The starting design was an 88-residue minibinder against an arsenate reductase from Actinomycetota.

Target sequence: MDYVAVNYRKEPPDEATLRDILGKLEDEPTALVRRDALFKKLELTDADVSTVDQIVETILANKMIMQRPVVVVGDTAIIGRPKERIRELLGG

Starting design: MTRKELFKKFEENGFKIFPKLYDNGQISAIIKDKNGKEVLKMIFPTDDEKEEKEYKKAKTILERANAVEDFGEDLAEIVELILEVANQ

The two are predicted to dock like this:
């Protein structure tokens, strides 16, 4: 018997999660938005993603414009590129 | 060391990885130590419904890491770092 799945889990990192990340992020908030082909395709400029509200709105509308990975340790979030950065947060 | 060996060593040190996939394709991996304390959370937006489907079919963290290659690469690096810190 097939069961119809309830579609109640269609949320990206929700607004609260994004704002939590942005409040913990050591990089400037705008760094969370990728400056790649999607950014150009959407015809965005730096002015369009300069405030936290703008950044959240942009990522909620286009999940793939968000940097990855984002690493959270305690009260600090980083865009997890340099391994040494992550090691420092872990206390190494 | 292979990913299989690395993740096995991670579990032997008492760490657990709690992966989550949201309906919209966002991946979250929460790592806890042997005492249940959260050590680190990784958030990894995925760009591909095919990878998302394979991730949902996976039954182990190794299978999930193989289903979404860039996620697997980043997770393996994080696991190595945590082990380094734990063993110093």
């Amino acid at each position: 018997m097939d069961y119809v799945a309830v579609n109640y889990r269609k949320e990206p990192p929700d607004e609260a999660t994004l704002r939590d990340i942005l409040g913990k992020l050591e990089d400037e908030p705008t760094a969370l938005v990728r400056r790649d082909a999607l950014f150009k395709k959407l015809e965005l400029t730096d002015a369009d993603v300069s405030t936290v509200d703008q950044i959240v709105e942009t990522i909620l509308a286009n999940k793939m414009i968000m940097q990855r990975p984002v690493v959270v340790v305690g009260d600090t979030a980083i865009i997890g590129r340099p391994k040494e950065r992550i090691r420092e947060l872990l206390g190494g | 060391m292979t990913r299989k060996e690395l993740f096995k060593k991670f579990e032997e040190n008492g760490f657990k990885i709690f992966p989550k996939l949201y309906d919209n394709g966002q991946i979250s991996a929460i790592i806890k130590d042997k005492n249940g304390k959260e050590v680190l959370k990784m958030i990894f937006p995925t760009d591909d419904e095919k990878e998302e489907k394979e991730y949902k079919k996976a039954k182990t963290i190794l299978e999930r890491a193989n289903a979404v290659e860039d996620f697997g690469e980043d997770l393996a690096e994080i696991v190595e770092l945590i082990l380094e810190v734990a063993n110093q």

All structures here were modelled, and every effect on binding is a prediction, not a measurement.

The binder's third strand paired with a target strand, Lys41 and Ile43 making backbone hydrogen bonds to target Val72 and Val70. Its fourth helix ran from target Arg68 past Lys83, Ile86 and Arg87 to Leu90, while its loops reached target Arg9, Lys63 and Met64. Each trial mutated the parent, meaning the best binder so far.

## Trial 1: position 70

Tryptophan in place of Asp70, a fourth-helix residue salt-bridged to target Arg68, yielded a far looser predicted binder. The ring rested on Arg68, and binder Pro45 lost its backbone hydrogen bond to that arginine. The added bulk probably disturbed neighbouring contacts.

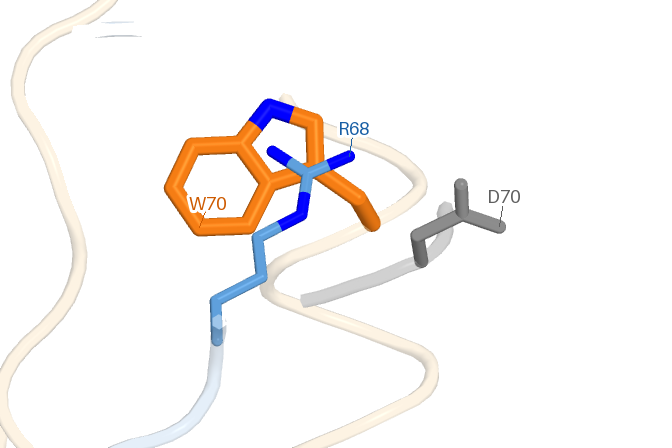
Tryptophan (orange) in place of Asp70 (gray), with target Arg68 (blue). In every panel, a dashed line is a polar contact in that particular model; the discussion ignores those that don't recur across predictions.

## Trial 2: positions 23, 24, 44 and 70

Leucine went in place of both Asp23 and Asp70, serine in place of Asn24, and isoleucine in place of Phe44. The aspartates had engaged target Arg9 and Arg68, the asparagine Lys63, and the phenylalanine Arg68 and Pro69. Predicted binding deteriorated sharply. No reliable pose emerged, so the contacts cannot show which mutation mattered.

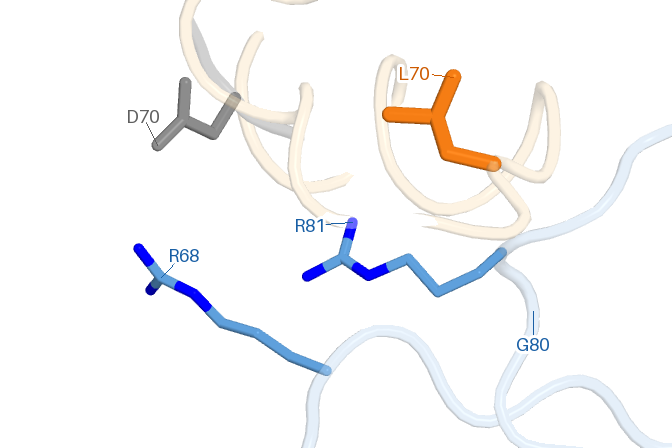
Leucine in place of Asp70, overlaid on the parent's pose, with target Arg68, Gly80 and Arg81.

## Trial 3: position 81

Valine in place of Leu81 shortened a fourth-helix side chain lying against target Lys83, Ile86 and Arg87. This form was predicted to perform better than the parent and was carried forward. Valine touched the same three residues, so the contacts do not explain the gain, though a smaller group may fit more easily.

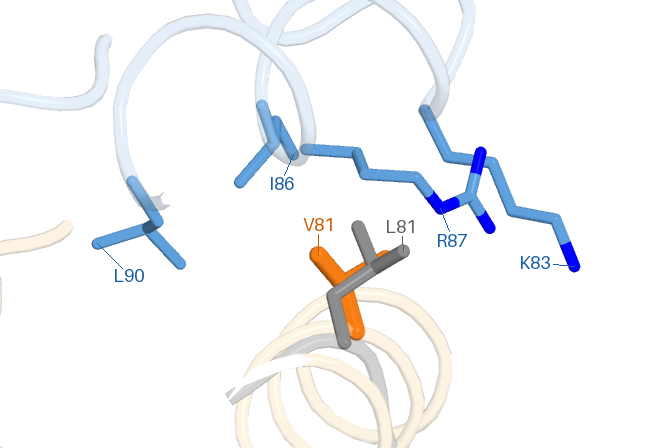
Valine in place of Leu81, with target Lys83, Ile86, Arg87 and Leu90.

## Trial 4: position 24

Aspartate went in place of Asn24, a loop residue whose backbone hydrogen-bonded to target Lys63. The modelled interaction was essentially undisturbed, and the parent stayed. Asp24 lay against target Pro12 instead, its charge apparently finding no partner.

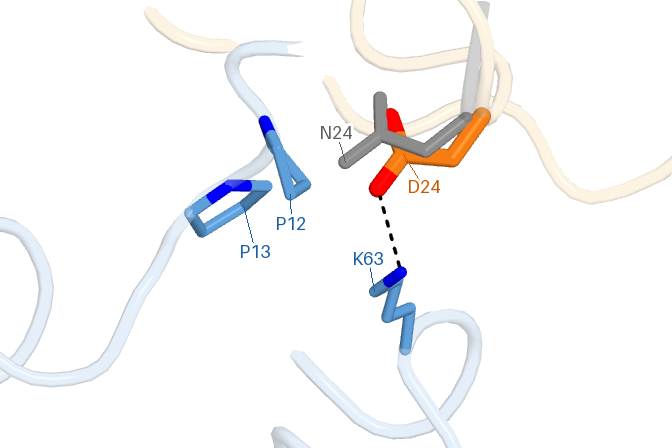
Aspartate in place of Asn24, with target Pro12, Pro13 and Lys63.

## Trial 5: positions 43, 45, 64 and 85

Threonine in place of Ile43 and aspartate in place of Pro45 changed residues meeting target Ile21, Val70, Met66 and Arg68. With them came tryptophan in place of Arg64, salt-bridged to target Asp2, and phenylalanine in place of Val85, which grazed target Arg87 and Leu90. The set yielded a far looser predicted binder that could not be placed with confidence. Polar groups on a largely nonpolar patch are a plausible cause, but no mutation was isolated.

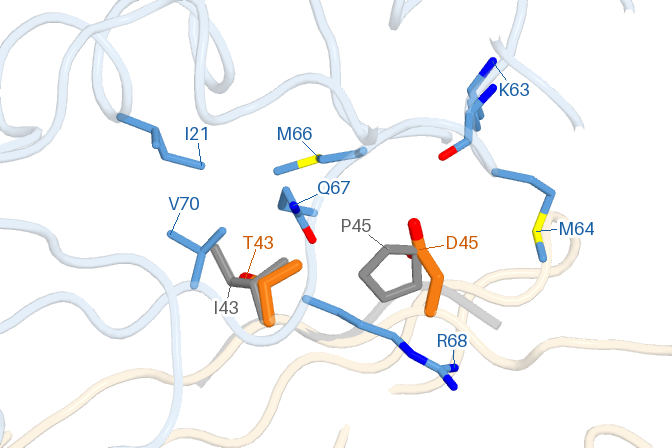
Aspartate in place of Pro45 and threonine in place of Ile43, with target Ile21, Met66, Arg68 and Val70.

## Trial 6: positions 19 and 41

Tyrosine went in place of Pro19, which brushed target Tyr3, and methionine in place of Lys41, the strand partner of target Val72. Computed binding remained comparable, and neither was kept. Tyr19 skimmed target Asp2 through Asn7, while Met41 retained the backbone bond and added side-chain contact with Val72. Strand pairing depends on the backbone, which may explain the tolerance.

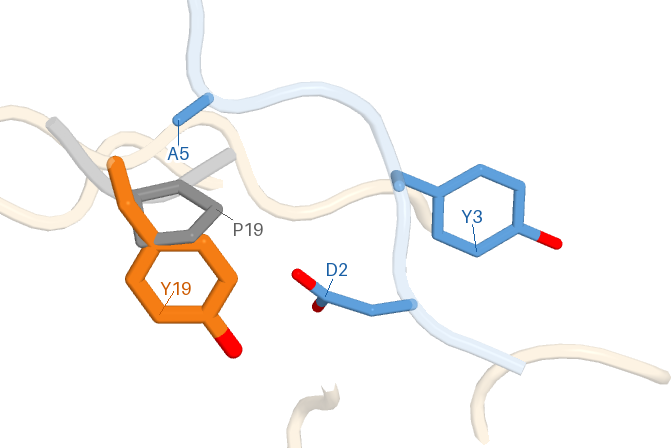
Tyrosine in place of Pro19, with target Asp2, Tyr3 and Ala5.

## Trial 7: positions 59 and 81

Tyrosine in place of Lys59, a loop residue just reaching target Asp2, accompanied tryptophan in place of Val81, seated against target Lys83, Ile86 and Arg87. This form was predicted to perform far worse than the parent and had no dependable pose. Crowding at binder position 81 would fit valine's advantage over leucine, although the tyrosine cannot be cleared.

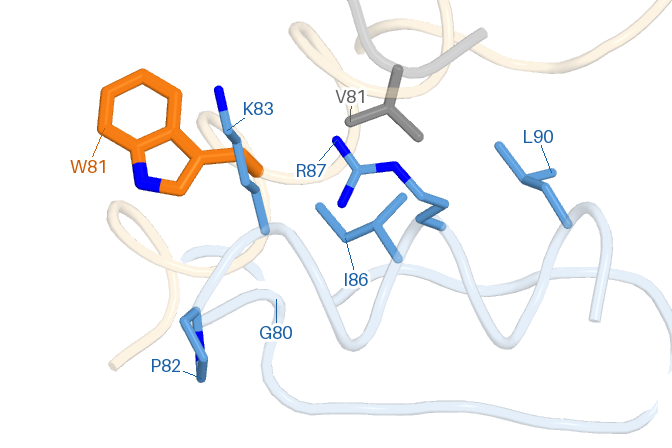
Tryptophan in place of Val81, overlaid on the parent's pose, with target Lys83, Ile86, Arg87 and Leu90.

## Trial 8: positions 24, 46, 47 and 77

Aspartate in place of Asn24 and alanine in place of Thr46 changed loop residues whose backbones bonded to target Lys63. Isoleucine went in place of Asp47, which rested on target Met64, and aspartate in place of Glu77, which grazed target Lys83. The predicted interaction was reinforced, and all four were carried forward.

Asp24 and Asp77 formed salt bridges with target Lys63 and Lys83, Ala46 touched Lys63, and Ile47 scarcely reached Met64. Binder Asp74 also gained a bridge to target Arg68. Better charge pairing probably helped, though Asp24 alone had made little difference.

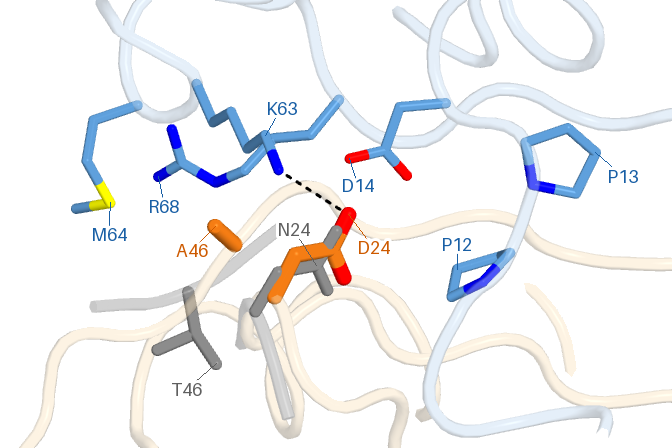
Aspartate in place of Asn24 and alanine in place of Thr46, with target Asp14, Lys63 and Met64.

## Trial 9: position 78

Tyrosine in place of Ile78, a fourth-helix residue resting on target Pro69, yielded a looser predicted binder. The ring reached target Val71, Gly80, Lys83 and Ile86 and hydrogen-bonded to the Gly80 backbone, but binder Leu40 lost target Leu90. Accommodating the ring may have cost more than its contacts returned.

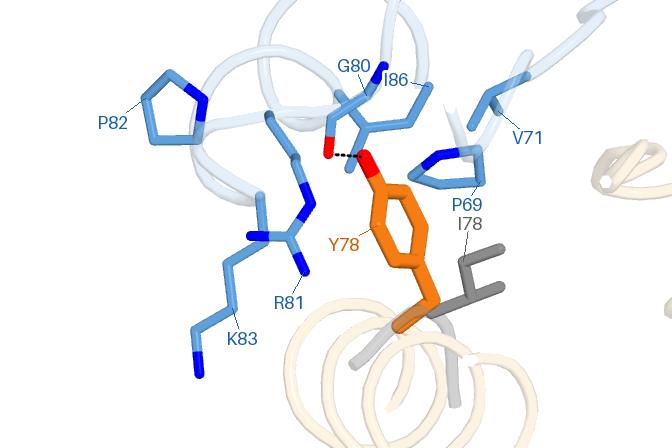
Tyrosine in place of Ile78, with target Pro69, Val71, Gly80, Lys83 and Ile86.

## Trial 10: positions 45 and 46

Tyrosine went in place of Pro45, which lay against target Met66 and Arg68, and glutamate in place of Ala46, beside target Lys63. Modelled binding deteriorated greatly. The binder shifted, with Tyr45 on target Arg68 and Pro69, Glu46 on target Lys63 and Met64, and binder Phe44 pulled off Arg68. This loop seems to have little room for the larger pair.

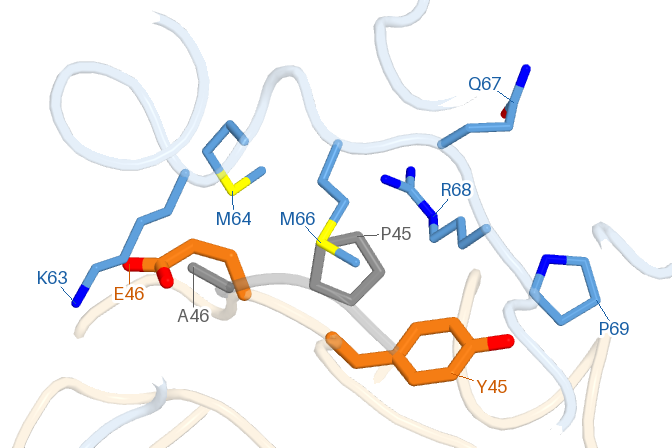
Tyrosine in place of Pro45 and glutamate in place of Ala46, with target Lys63, Met64, Met66, Arg68 and Pro69.

## Trial 11: position 70

With serine in place of Asp70, still salt-bridged to target Arg68, the binder was predicted to perform on a par with the parent, which was retained. Serine hardly reached the arginine, and binder Asp74 lost its bridge to it too. These bridges therefore looked dispensable, suggesting that tryptophan's earlier penalty came from size.

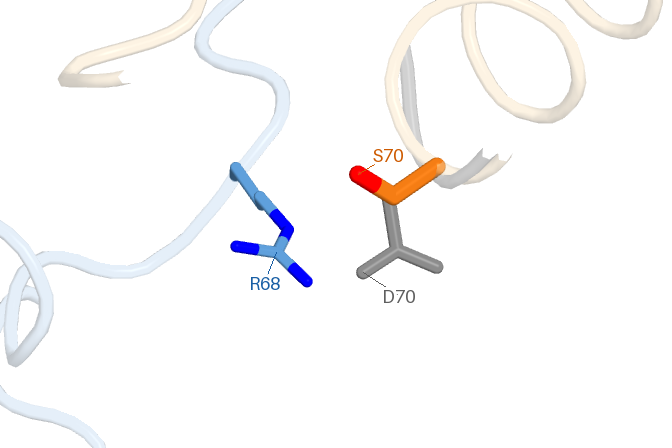
Serine in place of Asp70, with target Arg68.

## Trial 12: positions 9, 41, 42 and 47

Leucine went in place of both Lys41 and Met42, strand residues meeting target Val72 and Pro69. Tyrosine went in place of Lys9, which had no lasting contact, and aspartate in place of Ile47, which grazed target Met64. Together they yielded a far looser predicted binder.

The pose moved: Leu41 traded its backbone bond for contact with target Pro69, Leu42 made only glancing contacts, and Tyr9 and Asp47 gained none. Disrupted strand pairing is a likely reason, though no single mutation can be blamed.

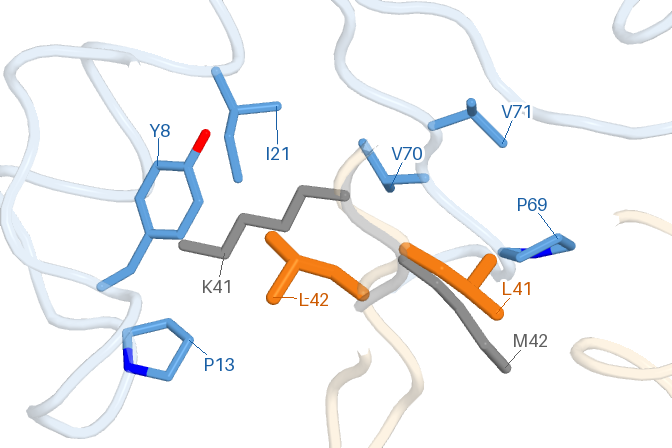
Leucine in place of Met42 and Lys41, the parent overlaid on the new pose, with target Tyr8, Pro13, Pro69 and Val70.

## Trial 13: positions 74 and 84

Threonine went in place of Asp74, salt-bridged to target Arg68 and Arg81, and arginine in place of Glu84, bridged to target Arg87. Predicted binding deteriorated severely. Thr74 kept only a contact with target Pro69, and Arg84 brought positive charge close to Arg87. Lost attraction and added repulsion could each have contributed.

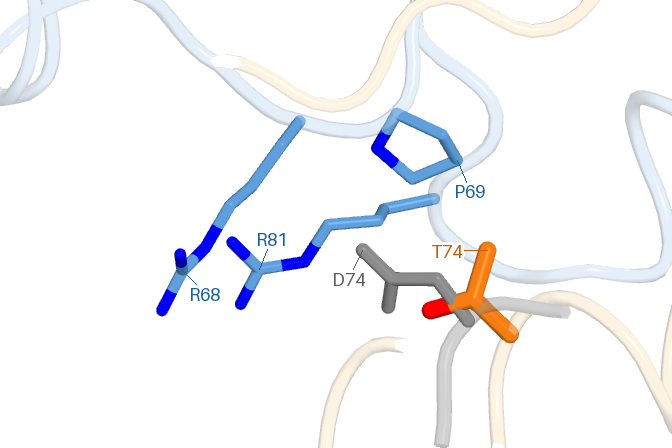
Threonine in place of Asp74, with target Arg68, Pro69 and Arg81.

## Trial 14: positions 20, 26, 81 and 85

Tyrosine in place of Lys20 and leucine in place of Gln26 changed strand residues without stable contacts. Aspartate in place of Val81 and tyrosine in place of Val85 changed the helix face covering target Lys83, Ile86, Arg87 and Leu90. This form was predicted to perform worse than the parent.

Tyr20 brushed target Val6, Leu26 met target Pro13, Asp81 bridged to target Arg87, and Tyr85 bonded to the backbone of target Leu90. A charge against nonpolar Ile86, or binder Leu40's lost contact with Leu90, may have outweighed these additions.

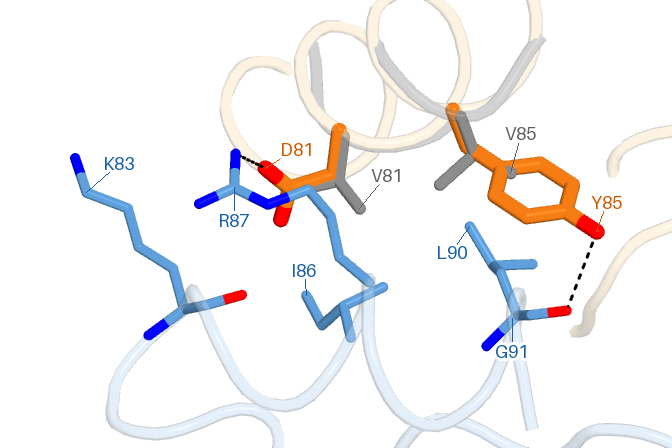
Aspartate in place of Val81 and tyrosine in place of Val85, with target Ile86, Arg87, Leu90 and Gly91.

## Trial 15: position 23

Valine in place of Asp23, a loop residue then resting on target Lys10, left the computed interaction essentially undisturbed and was not kept. Valine made the same contact, suggesting that charge mattered little here.

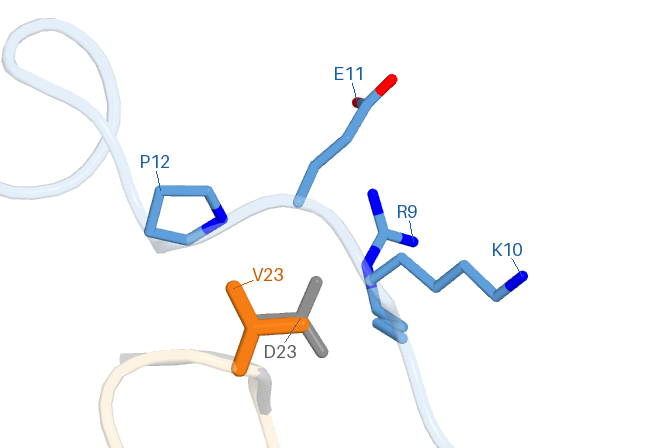
Valine in place of Asp23, with target Arg9, Lys10, Glu11 and Pro12.

## Trial 16: positions 52 and 82

Lysine went in place of Glu52, a second-helix residue without persistent target contact, and valine in place of Ile82, which grazed target Leu90. The predicted interaction was reinforced, and both were kept. Neither position changed its contacts, leaving the gain without a direct explanation. Elsewhere, binder Ala46 gained a backbone bond to target Lys63, while Pro45 and Asp74 settled against target Met64 and Arg68.

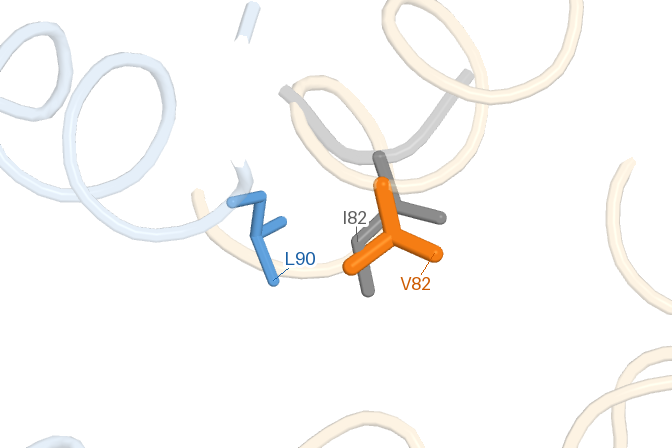
Valine in place of Ile82, with target Leu90.

## The best design and what the target favors

The best design carried the mutations of trials 3, 8 and 16 and was predicted to bind far better than the start, with a confidently modelled interface.

Final design: MTRKELFKKFEENGFKIFPKLYDDGQISAIIKDKNGKEVLKMIFPAIDEKEKKEYKKAKTILERANAVEDFGEDLADIVEVVLEVANQ

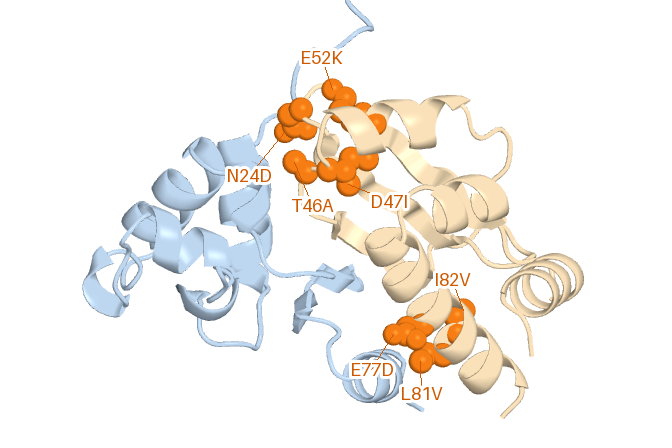
The final complex, with the target pale blue, the binder pale orange and side chains that differ from the start as orange spheres.

The predictions favor a binder strand paired through positions 41 and 43 with target Val72 and Val70, supported by nonpolar binder residues Leu40, Met42, Ile43 and Phe44. Compact Pro45 and Ala46 suit the target loop from Lys63 to Arg68.

They also favor acids facing the target's basic residues: binder Asp24 at Lys63, Asp74 at Arg68 and Arg81, Asp77 and Glu80 at Lys83, and Glu84 at Arg87. Their individual contributions remain uncertain, and the acids at binder positions 23 and 70 were replaceable. Among the helix acids, modest nonpolar side chains fit best, with Ile78 on target Pro69 and Val71, Val81 on target Ile86, and Val85 on target Leu90.

The clearest thing to avoid is a large aromatic at binder position 70 or 78. Combined mutations also argue, less directly, against bulk or charge at 81, enlarging the 45–46 loop, disturbing the paired strand, and placing positive charge opposite target Arg87.